# Designing an antibody Fv against Cas2

Our target is the CRISPR-associated endonuclease Cas2 from Gammaproteobacteria: MDKPLWLISYDVSHPKRLRRIYQYCSQNGWPLQKSVFVFALNKAEKAQACQELIDLLDSDEDKLLCIPFNPTAGSFHLMPPTDLVIAHDDPRLARFVQ

We start from this Fv, numbered sequentially along each chain: VH: EVQLQESGAELMKPGASVKISCKATGYTSTAYVIEWIKQRPGHSLEWIGEIFPALGSVYYNEKVKGKVTFTADASSNTAYMQLSSLTSEDSAVYYCARNNYNDDYWGQGTTLTVSS VL: DIELTQSPATLSVTPGDSVSLSCRASQSVKSFLHWYQQKSHESPRLLIKYANRLMSGIPSRFSGSGSGTDFTLSINSVETEDFGVYFCQQDNEYPDTFGGGTKLDIK

The two are predicted to dock like this:
Amino acid sequence: MDKPLWLISYDVSHPKRLRRIYQYCSQNGWPLQKSVFVFALNKAEKAQACQELIDLLDSDEDKLLCIPFNPTAGSFHLMPPTDLVIAHDDPRLARFVQ
Amino acid sequence: EVQLQESGAELMKPGASVKISCKATGYTSTAYVIEWIKQRPGHSLEWIGEIFPALGSVYYNEKVKGKVTFTADASSNTAYMQLSSLTSEDSAVYYCARNNYNDDYWGQGTTLTVSS
Amino acid sequence: DIELTQSPATLSVTPGDSVSLSCRASQSVKSFLHWYQQKSHESPRLLIKYANRLMSGIPSRFSGSGSGTDFTLSINSVETEDFGVYFCQQDNEYPDTFGGGTKLDIK
């Protein structure tokens, strides 16, 4: 059973918090572009990941978006990063593999 | 297993410059921060700063402003710290450390001696 | 800069004793406080990350607690291999800072 995909995007200006959230997302998800990641998470894993991300952020200064990621009809990625690396064995991500 | 190997001990004269290297072996991701830490005899650990190649950022402790420069070479998996205008106060052991969200690795330390 | 004050400076114990080491921050570091052990002629070793998260391979006799400004490293039933210096470090704000250390001597 494939886990649902989630697009997670953040807007963090504080340098220390930016580094920590980047490290978290890089370890637990796949980068699409600057500050935008894809995660494969079931319901329990999503709740845990969201809580961990909230704990890394400042509620007054930082922004975080988590939405379902279904890159089907109408989806596109213009000028993707040349060093983009996504898992090859998930067919839902095939259009992002270089 | 990830291991960090620093360059060997250095004996330098005041006013000179030195470049300390920190090479990682084993599998590592590009999401590691490389930190540099100074320990003078009889003193605690002092954070010098960090370089994070994945974000292209460098941060220095204000106390070392103008004395230290960090660089990194991804192809050789090696980070460098250059110290300039050496004085006896720069005599210390210098550690590099790599960390990610869950991981922490330290080099063996490089002893720098600056003698007048 | 955030100042970390460790106490006591030196602690002499007999193997089997339980001890607590204190680290106090000059302002809140939330949970971004970490504990290191440094033995003579060795690089520091991370014991506890994020105040209370025991690192893989570290004996369960080590534990951490606290948040904000007051933090404690506890060692239940000290062993002879535990002697050395213990440092706390904060990385909540730049620059990262370390405490002055607590020397644990095995009597």
């Amino acid at each position: 059973m494939d886990k649902p995909l989630w697009l997670i995007s953040y807007d963090v200006s504080h340098p220390k918090r930016l580094r920590r959230i980047y490290q978290y997302c890089s370890q637990n998800g796949w980068p699409l572009q600057k500050s935008v990641f894809v995660f494969a998470l079931n319901k329990a894993e999503k709740a845990q990941a969201c809580q961990e991300l909230i704990d890394l952020l400042d509620s007054d200064e930082d922004k975080l978006l988590c939405i379902p990621f279904n890159p089907t009809a109408g989806s596109f990625h213009l000028m993707p990063p040349t060093d983009l690396v996504i898992a090859h064995d998930d067919p839902r991500l095939a259009r992002f593999v270089q | 297993e990830v291991q960090l190997q620093e360059s060997g001990a250095e004996l330098m004269k005041p006013g000179a410059s030195v470049k300390i290297s920190c090479k990682a072996t084993g599998y590592t991701s590009t999401a590691y921060v490389i930190e540099w830490i100074k320990q003078r005899p009889g003193h605690s650990l002092e954070w010098i700063g960090e370089i994070f190649p994945a974000l292209g950022s460098v941060y220095y402790n204000e106390k070392v402003k103008g004395k230290v420069t960090f660089t990194a070479d991804a192809s050789s998996n090696t980070a460098y710290m250059q110290l300039s205008s050496l004085t006896s106060e720069d005599s210390a052991v210098y550690y590099c450390a790599r960390n990610n969200y869950n991981d922490d690795y330290w080099g063996q330390g490089t002893t720098l001696t600056v003698s007048s | 800069d955030i100042e970390l004050t460790q106490s006591p400076a030196t602690l002499s114990v007999t193997p089997g004793d339980s001890v607590s080491l204190s680290c106090r921050a000059s302002q809140s570091v939330k949970s971004f406080l970490h504990w290191y052990q440094q033995k003579s002629h060795e690089s520091p070793r991370l014991l506890i990350k994020y105040a209370n998260r025991l690192m893989s391979g570290i004996p369960s006799r080590f534990s951490g607690s606290g948040s904000g400004t007051d933090f404690t490293l506890s060692i239940n039933s000290v062993e002879t291999e535990d002697f050395g210096v213990y440092f706390c470090q904060q990385d909540n704000e730049y620059p990262d800072t370390f405490g002055g250390g607590t020397k644990l001597d095995i009597k």

Nothing here is measured in a laboratory: every structure and every outcome is a computed prediction.

## Step 1: Heavy-chain Leu50 and Trp100, light-chain Gly92

We begin with leucine in place of heavy-chain Glu50, which forms a salt bridge with target Arg19. With it come tryptophan in place of heavy-chain Asn100 and glycine in place of light-chain Asn92, replacing residues that only graze Cas2.

Predicted affinity is far lower, and the starting design remains our baseline, the best so far. No reliable pose emerges. The lost salt bridge is a plausible cause, but we cannot separate the three substitutions.

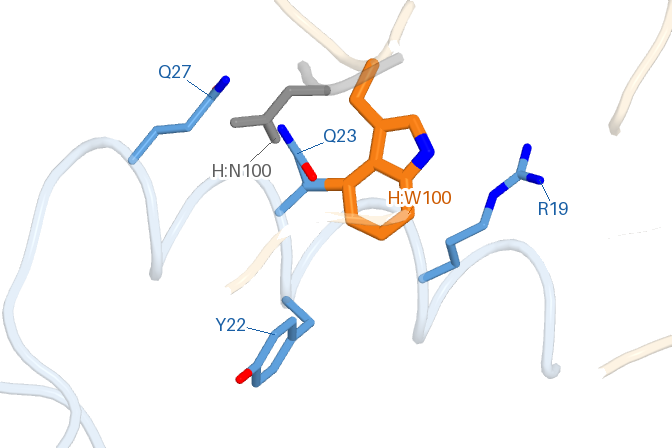
Tryptophan (orange) in place of heavy-chain Asn100 (gray), with target Arg19, Tyr22, Gln23 and Gln27 (blue). Each close-up shows one of several predicted models, with close polar atoms joined by dashes; the text counts only contacts that most of the models share.

## Step 2: Heavy-chain Trp55, light-chain Glu32

Next we have tryptophan in place of heavy-chain Leu55, which rests against target Leu18 and Tyr22, and glutamate in place of light-chain Phe32, which lies against target Arg20 and Leu56.

This is a poorer predicted binder, so we drop it. Its placement is uncertain; crowding at 55 or the loss of aromatic packing at 32 could be responsible.

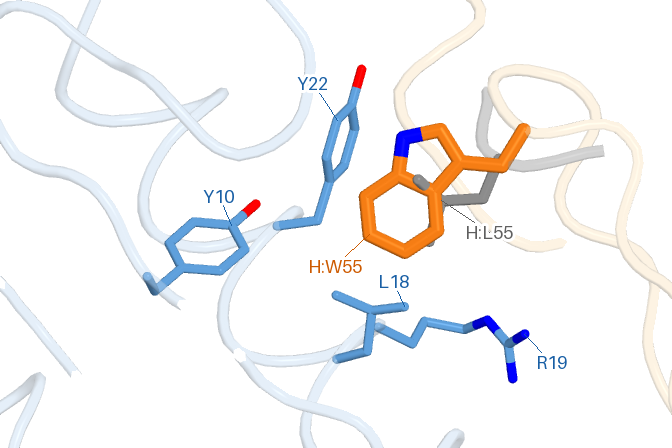
Tryptophan in place of heavy-chain Leu55, overlaid on the earlier pose with target Leu18, Arg19 and Tyr22.

## Step 3: Light-chain Trp91

Consider tryptophan in place of light-chain Asp91, which has a backbone hydrogen bond with target Arg20.

Predicted affinity is lower, and the baseline stands. We get no trustworthy pose, though the large indole may simply lack room here.

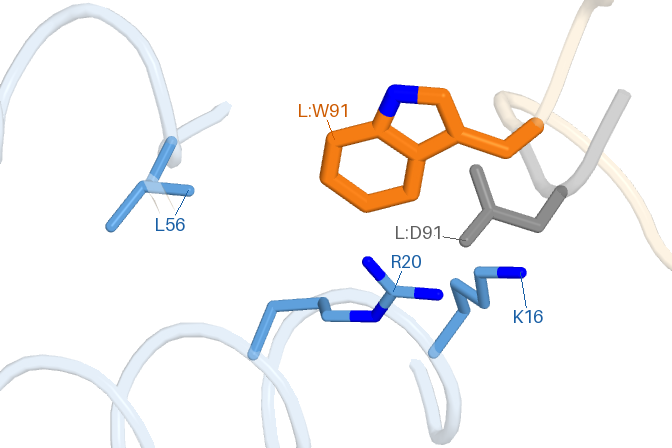
Tryptophan in place of light-chain Asp91, with target Lys16, Arg20 and Leu56.

## Step 4: Heavy-chain Tyr102

Heavy-chain Asn102, in CDR-H3, just brushes target Gln27. We try tyrosine in its place.

The result is a better predicted binder and our new baseline. Tyr102 packs against target Asn28 and Glu52 and hydrogen-bonds to both. Elsewhere in the heavy chain, Asn100 settles against target Gln27 and Tyr101 gains target Glu52 and Asp55, while Ala54 eases off target Tyr22. The longer side chain probably reaches surface that asparagine cannot.

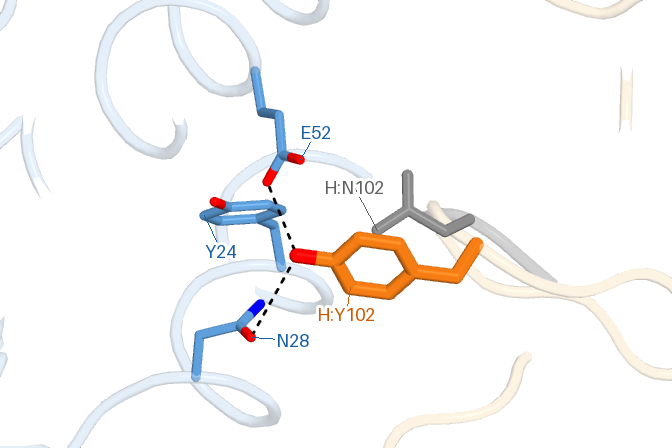
Tyrosine in place of heavy-chain Asn102, with the old binder overlaid on the new pose beside target Tyr24, Asn28 and Glu52.

## Step 5: Heavy-chain Gly54 and Phe101

The heavy chain now gets glycine in place of Ala54 and phenylalanine in place of Tyr101. The alanine skims target Tyr22; the tyrosine lies against target Tyr24, Glu52 and Leu56 and hydrogen-bonds to Asp55.

Predicted affinity hardly moves, so we keep the baseline. Gly54 stays marginal, and Phe101 retains the packing without the hydrogen bond, suggesting that the ring matters more than its hydroxyl.

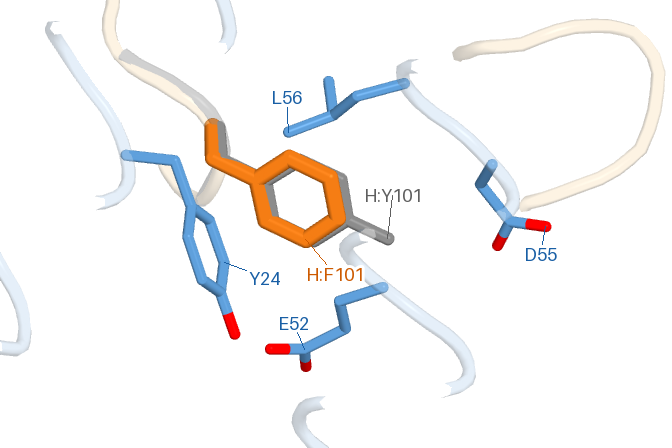
Phenylalanine in place of heavy-chain Tyr101, with target Tyr24, Glu52, Asp55 and Leu56.

## Step 6: Heavy-chain Ser100, light-chain Asp92

Here we put serine in place of heavy-chain Asn100, which leans on target Gln23 and Gln27, and aspartate in place of light-chain Asn92, which lightly contacts target His14, Lys16 and Arg20.

Predicted affinity is higher, and both carry forward. Ser100 hydrogen-bonds to target Gln27, and Asp92 forms a salt bridge with target Arg20. Contacts shift nearby: heavy-chain Tyr101 gains target Gln23 and Gln27 but loses its bond to Asp55, and heavy-chain Tyr102 leaves target Glu52. An acid should suit this basic patch, but either substitution could explain the gain.

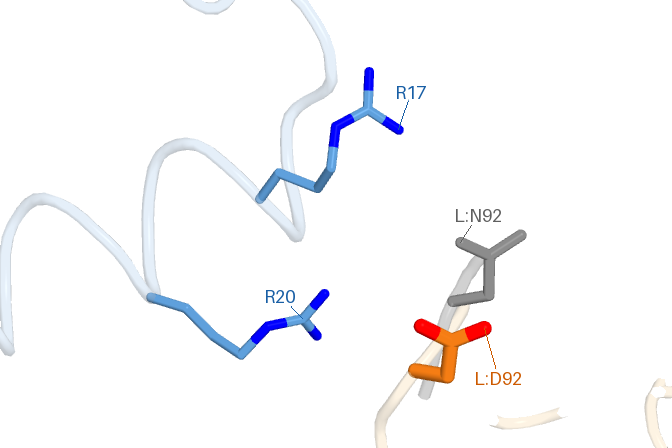
Aspartate in place of light-chain Asn92, with target Arg17 and Arg20.

## Step 7: Heavy-chain Val55 and Leu101

What about valine in place of heavy-chain Leu55, with leucine in place of heavy-chain Tyr101? Leu55 touches target Tyr22, while Tyr101 spans target Gln23, Tyr24, Gln27, Glu52 and Leu56.

We get a far poorer predicted binder and discard it. With no dependable pose, we can only suspect the missing ring, and the shorter valine may contribute.

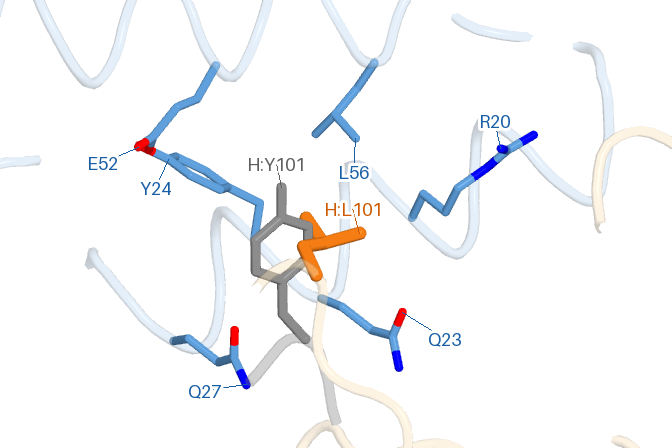
Leucine in place of heavy-chain Tyr101, with target Gln23, Tyr24, Glu52 and Leu56.

## Step 8: Heavy-chain Pro52, light-chain Arg91

Now take proline in place of heavy-chain Phe52, whose ring covers target Arg19, Tyr22 and Gln23. Add arginine in place of light-chain Asp91, which in this baseline contacts target Lys16 and Arg20 and forms a salt bridge with Arg19.

Predicted affinity is far lower, and neither is kept. The complex cannot be modelled with confidence. Proline removes a broad packing surface and arginine brings positive charge to a positive patch, so either could be at fault.

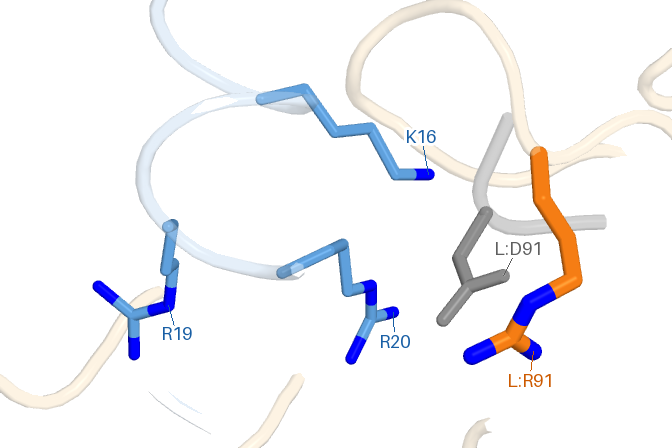
Arginine in place of light-chain Asp91, with target Lys16, Arg19 and Arg20.

## Step 9: Heavy-chain Ser32, Lys99 and Asn100

Three heavy-chain substitutions arrive together: serine in place of Tyr32, lysine in place of Asn99, and asparagine back in place of Ser100. Tyr32 grazes target Gln23, Asn99 has a backbone hydrogen bond with it, and Ser100 hydrogen-bonds to target Gln27.

Together they make a better predicted binder, which becomes the baseline. Ser32 and Lys99 repeat their predecessors' contacts, while Asn100 keeps the bond to target Gln27 and adds packing. That modest difference does not clearly explain the gain.

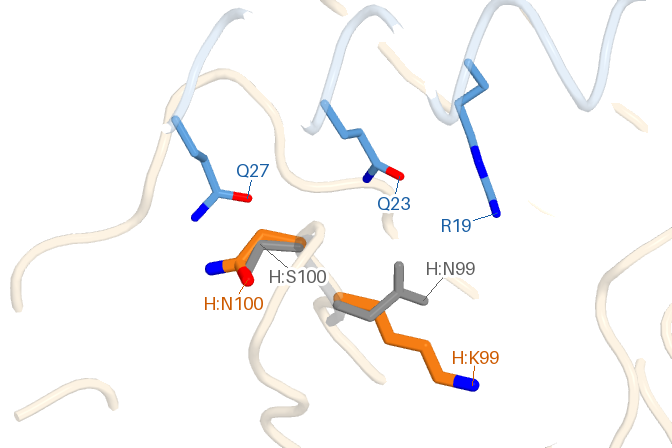
Asparagine in place of heavy-chain Ser100 and lysine in place of heavy-chain Asn99, with target Arg19, Gln23 and Gln27.

## Step 10: Light-chain Asp93

Light-chain Glu93 hydrogen-bonds to target His14, and we try aspartate in its place.

Predicted affinity is essentially unchanged, so the baseline stays. The bond survives, suggesting that either acid can reach the histidine.

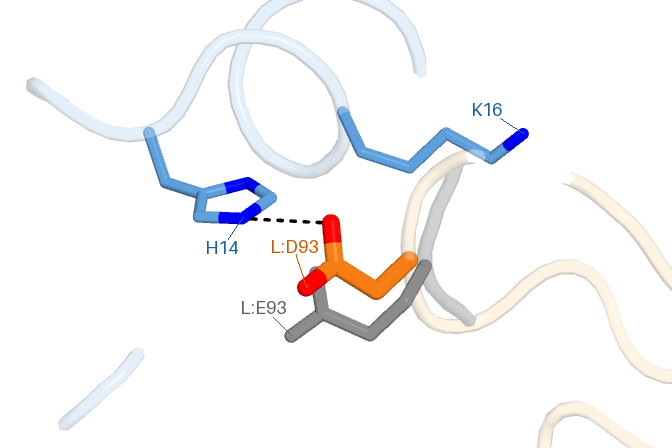
Aspartate in place of light-chain Glu93, with target His14 and Lys16.

## Step 11: Light-chain Ala91 and Trp92

Still in the light chain, we put alanine in place of Asp91 and tryptophan in place of Asp92. Both acids engage target Arg20, the first through a backbone hydrogen bond and the second through a salt bridge.

This is a comparable predicted binder, and we do not adopt it. Ala91 has backbone hydrogen bonds with target Lys16 and Arg20, Trp92 lies against target Arg17, and light-chain Lys30 bonds to the target backbone at Asp55 and Leu57. These new contacts may offset the lost salt bridge.

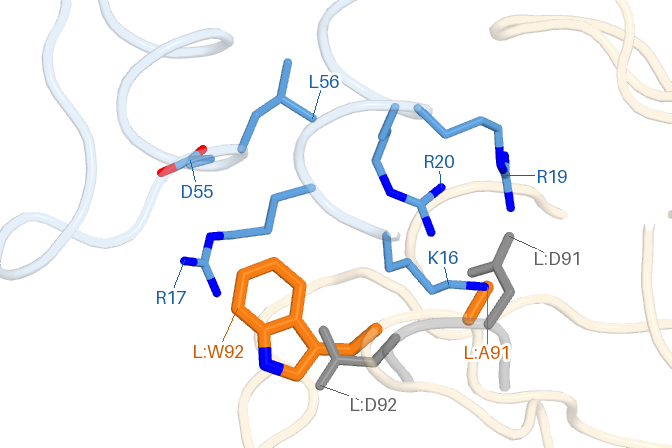
Alanine in place of light-chain Asp91 and tryptophan in place of light-chain Asp92, with target Lys16, Arg17 and Arg20.

## Step 12: Heavy-chain Ile58

Next is isoleucine in place of heavy-chain Val58, a CDR-H2 residue with no consistent target contact.

Predicted affinity stays about level, and we retain valine. Isoleucine makes no lasting contact either, which is probably why.

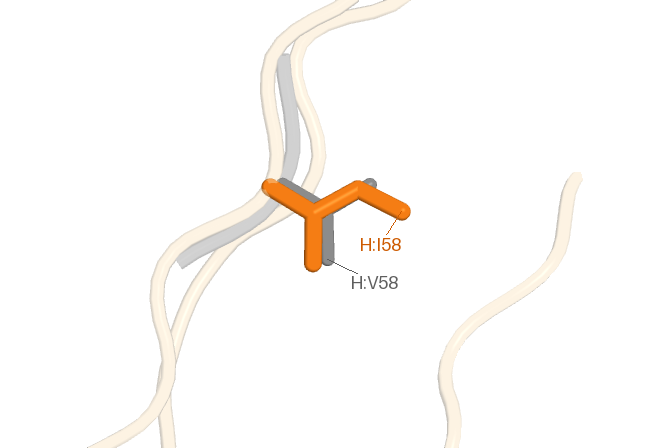
Isoleucine in place of heavy-chain Val58, with no target residue near enough to draw.

## Step 13: Heavy-chain Ala33, light-chain Ile31 and Asp93

We combine alanine in place of heavy-chain Val33, isoleucine in place of light-chain Ser31, and aspartate in place of light-chain Glu93. Val33 touches target Arg19, Ser31 has no regular partner, and Glu93 bonds to target His14.

The predicted affinity is much the same, and the baseline holds. Ala33 still reaches the arginine, Ile31 stays unengaged, and Asp93 bonds to and rests against the histidine, so little seems to be lost.

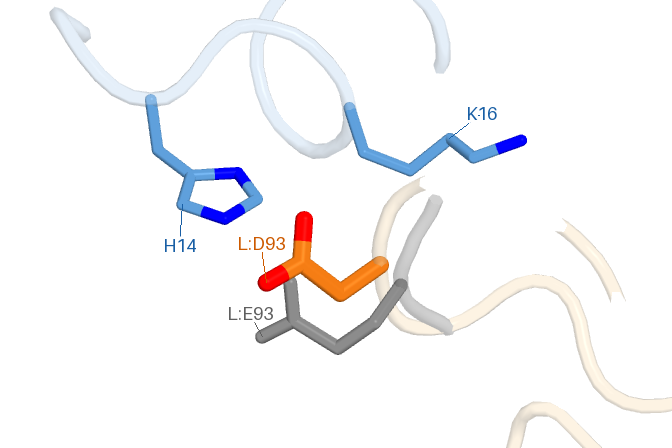
Aspartate in place of light-chain Glu93, beside target His14 and Lys16.

## Step 14: Heavy-chain Lys101

Now we try lysine in place of heavy-chain Tyr101, which sits against target Gln23, Tyr24, Glu52 and Leu56, with hydrogen bonds to Gln27 and Glu52.

It is a far poorer predicted binder, so tyrosine stays. No convincing pose results. A flexible, charged chain probably cannot replace the ring's packing, even with a target glutamate nearby.

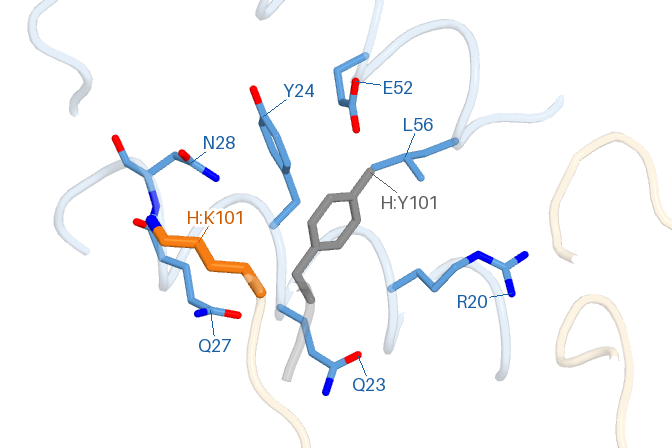
Lysine in place of heavy-chain Tyr101, overlaid on the earlier pose with target Gln23, Tyr24, Glu52 and Leu56.

## Step 15: Heavy-chain Ala33 and Thr53, light-chain Asp93

Alanine in place of heavy-chain Val33 and aspartate in place of light-chain Glu93 return, at the contacts with target Arg19 and His14 respectively. Joining them is threonine in place of heavy-chain Pro53, which has no stable target contact.

We see no real change in predicted affinity and keep none of them. Both contacts persist and Thr53 adds none, so CDR-H2 apparently tolerates losing this proline.

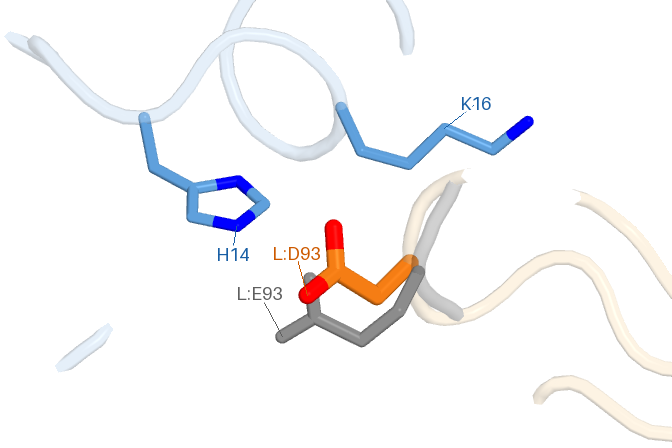
Aspartate in place of light-chain Glu93, shown with target His14 and Lys16.

## Step 16: Heavy-chain His102

Consider histidine in place of heavy-chain Tyr102, which lies along target Gln27 and Asn28 and hydrogen-bonds to the latter.

Predicted affinity is lower, and we keep tyrosine. Histidine only skims those residues, so, like the original asparagine, it is probably too short.

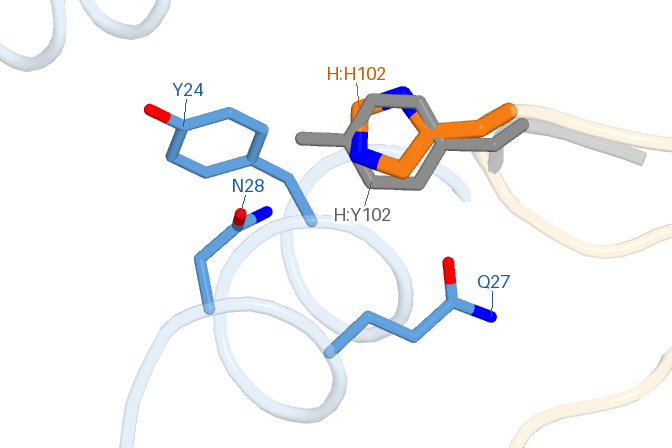
Histidine in place of heavy-chain Tyr102, with target Tyr24, Gln27 and Asn28.

## The final design: Heavy-chain Ser32, Lys99 and Tyr102, light-chain Asp92

The baseline from step 9 is our best design, a far better predicted binder than the start: VH: EVQLQESGAELMKPGASVKISCKATGYTSTASVIEWIKQRPGHSLEWIGEIFPALGSVYYNEKVKGKVTFTADASSNTAYMQLSSLTSEDSAVYYCARKNYYDDYWGQGTTLTVSS VL: DIELTQSPATLSVTPGDSVSLSCRASQSVKSFLHWYQQKSHESPRLLIKYANRLMSGIPSRFSGSGSGTDFTLSINSVETEDFGVYFCQQDDEYPDTFGGGTKLDIK

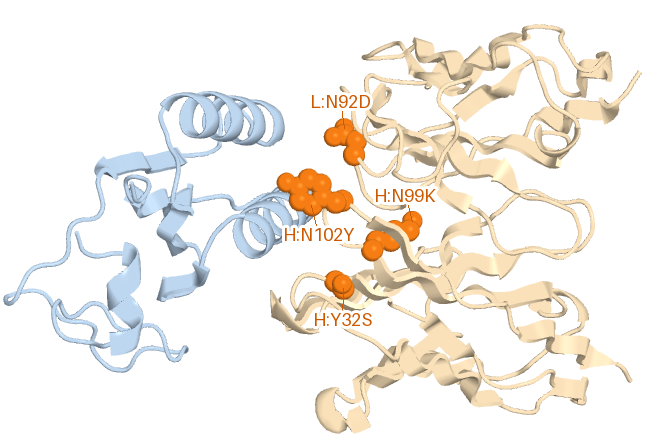
The final complex, with Cas2 pale blue, the Fv pale orange, and side chains that differ from the start as orange spheres.

So what does this largely helical site want? The predictions favor aromatic side chains in CDR-H3. Heavy-chain 101 calls for a ring against target Tyr24 and Leu56, with phenylalanine apparently serving as well as tyrosine. At heavy-chain 102, they prefer tyrosine, which reaches target Asn28, over asparagine or histidine.

The favored design also meets the basic patch with acids: heavy-chain Glu35 and Glu50 pair with target Arg19, light-chain Asp96 with target Lys16, and light-chain Asp92 with target Arg20, though that last bridge appears replaceable. Heavy-chain Phe52 and Leu55 and light-chain Phe32 supply hydrophobic packing. Replacing these or heavy-chain Glu50 accompanies lower predicted affinity, but always alongside other substitutions, so their individual importance is uncertain.

Finally, the predictions favor a small residue at light-chain 91 and leave some freedom at heavy-chain 33, 53, 54 and 58 and light-chain 31 and 93. They argue against bulk at light-chain 91, a shorter side chain at heavy-chain 102, and above all the loss of the ring at heavy-chain 101.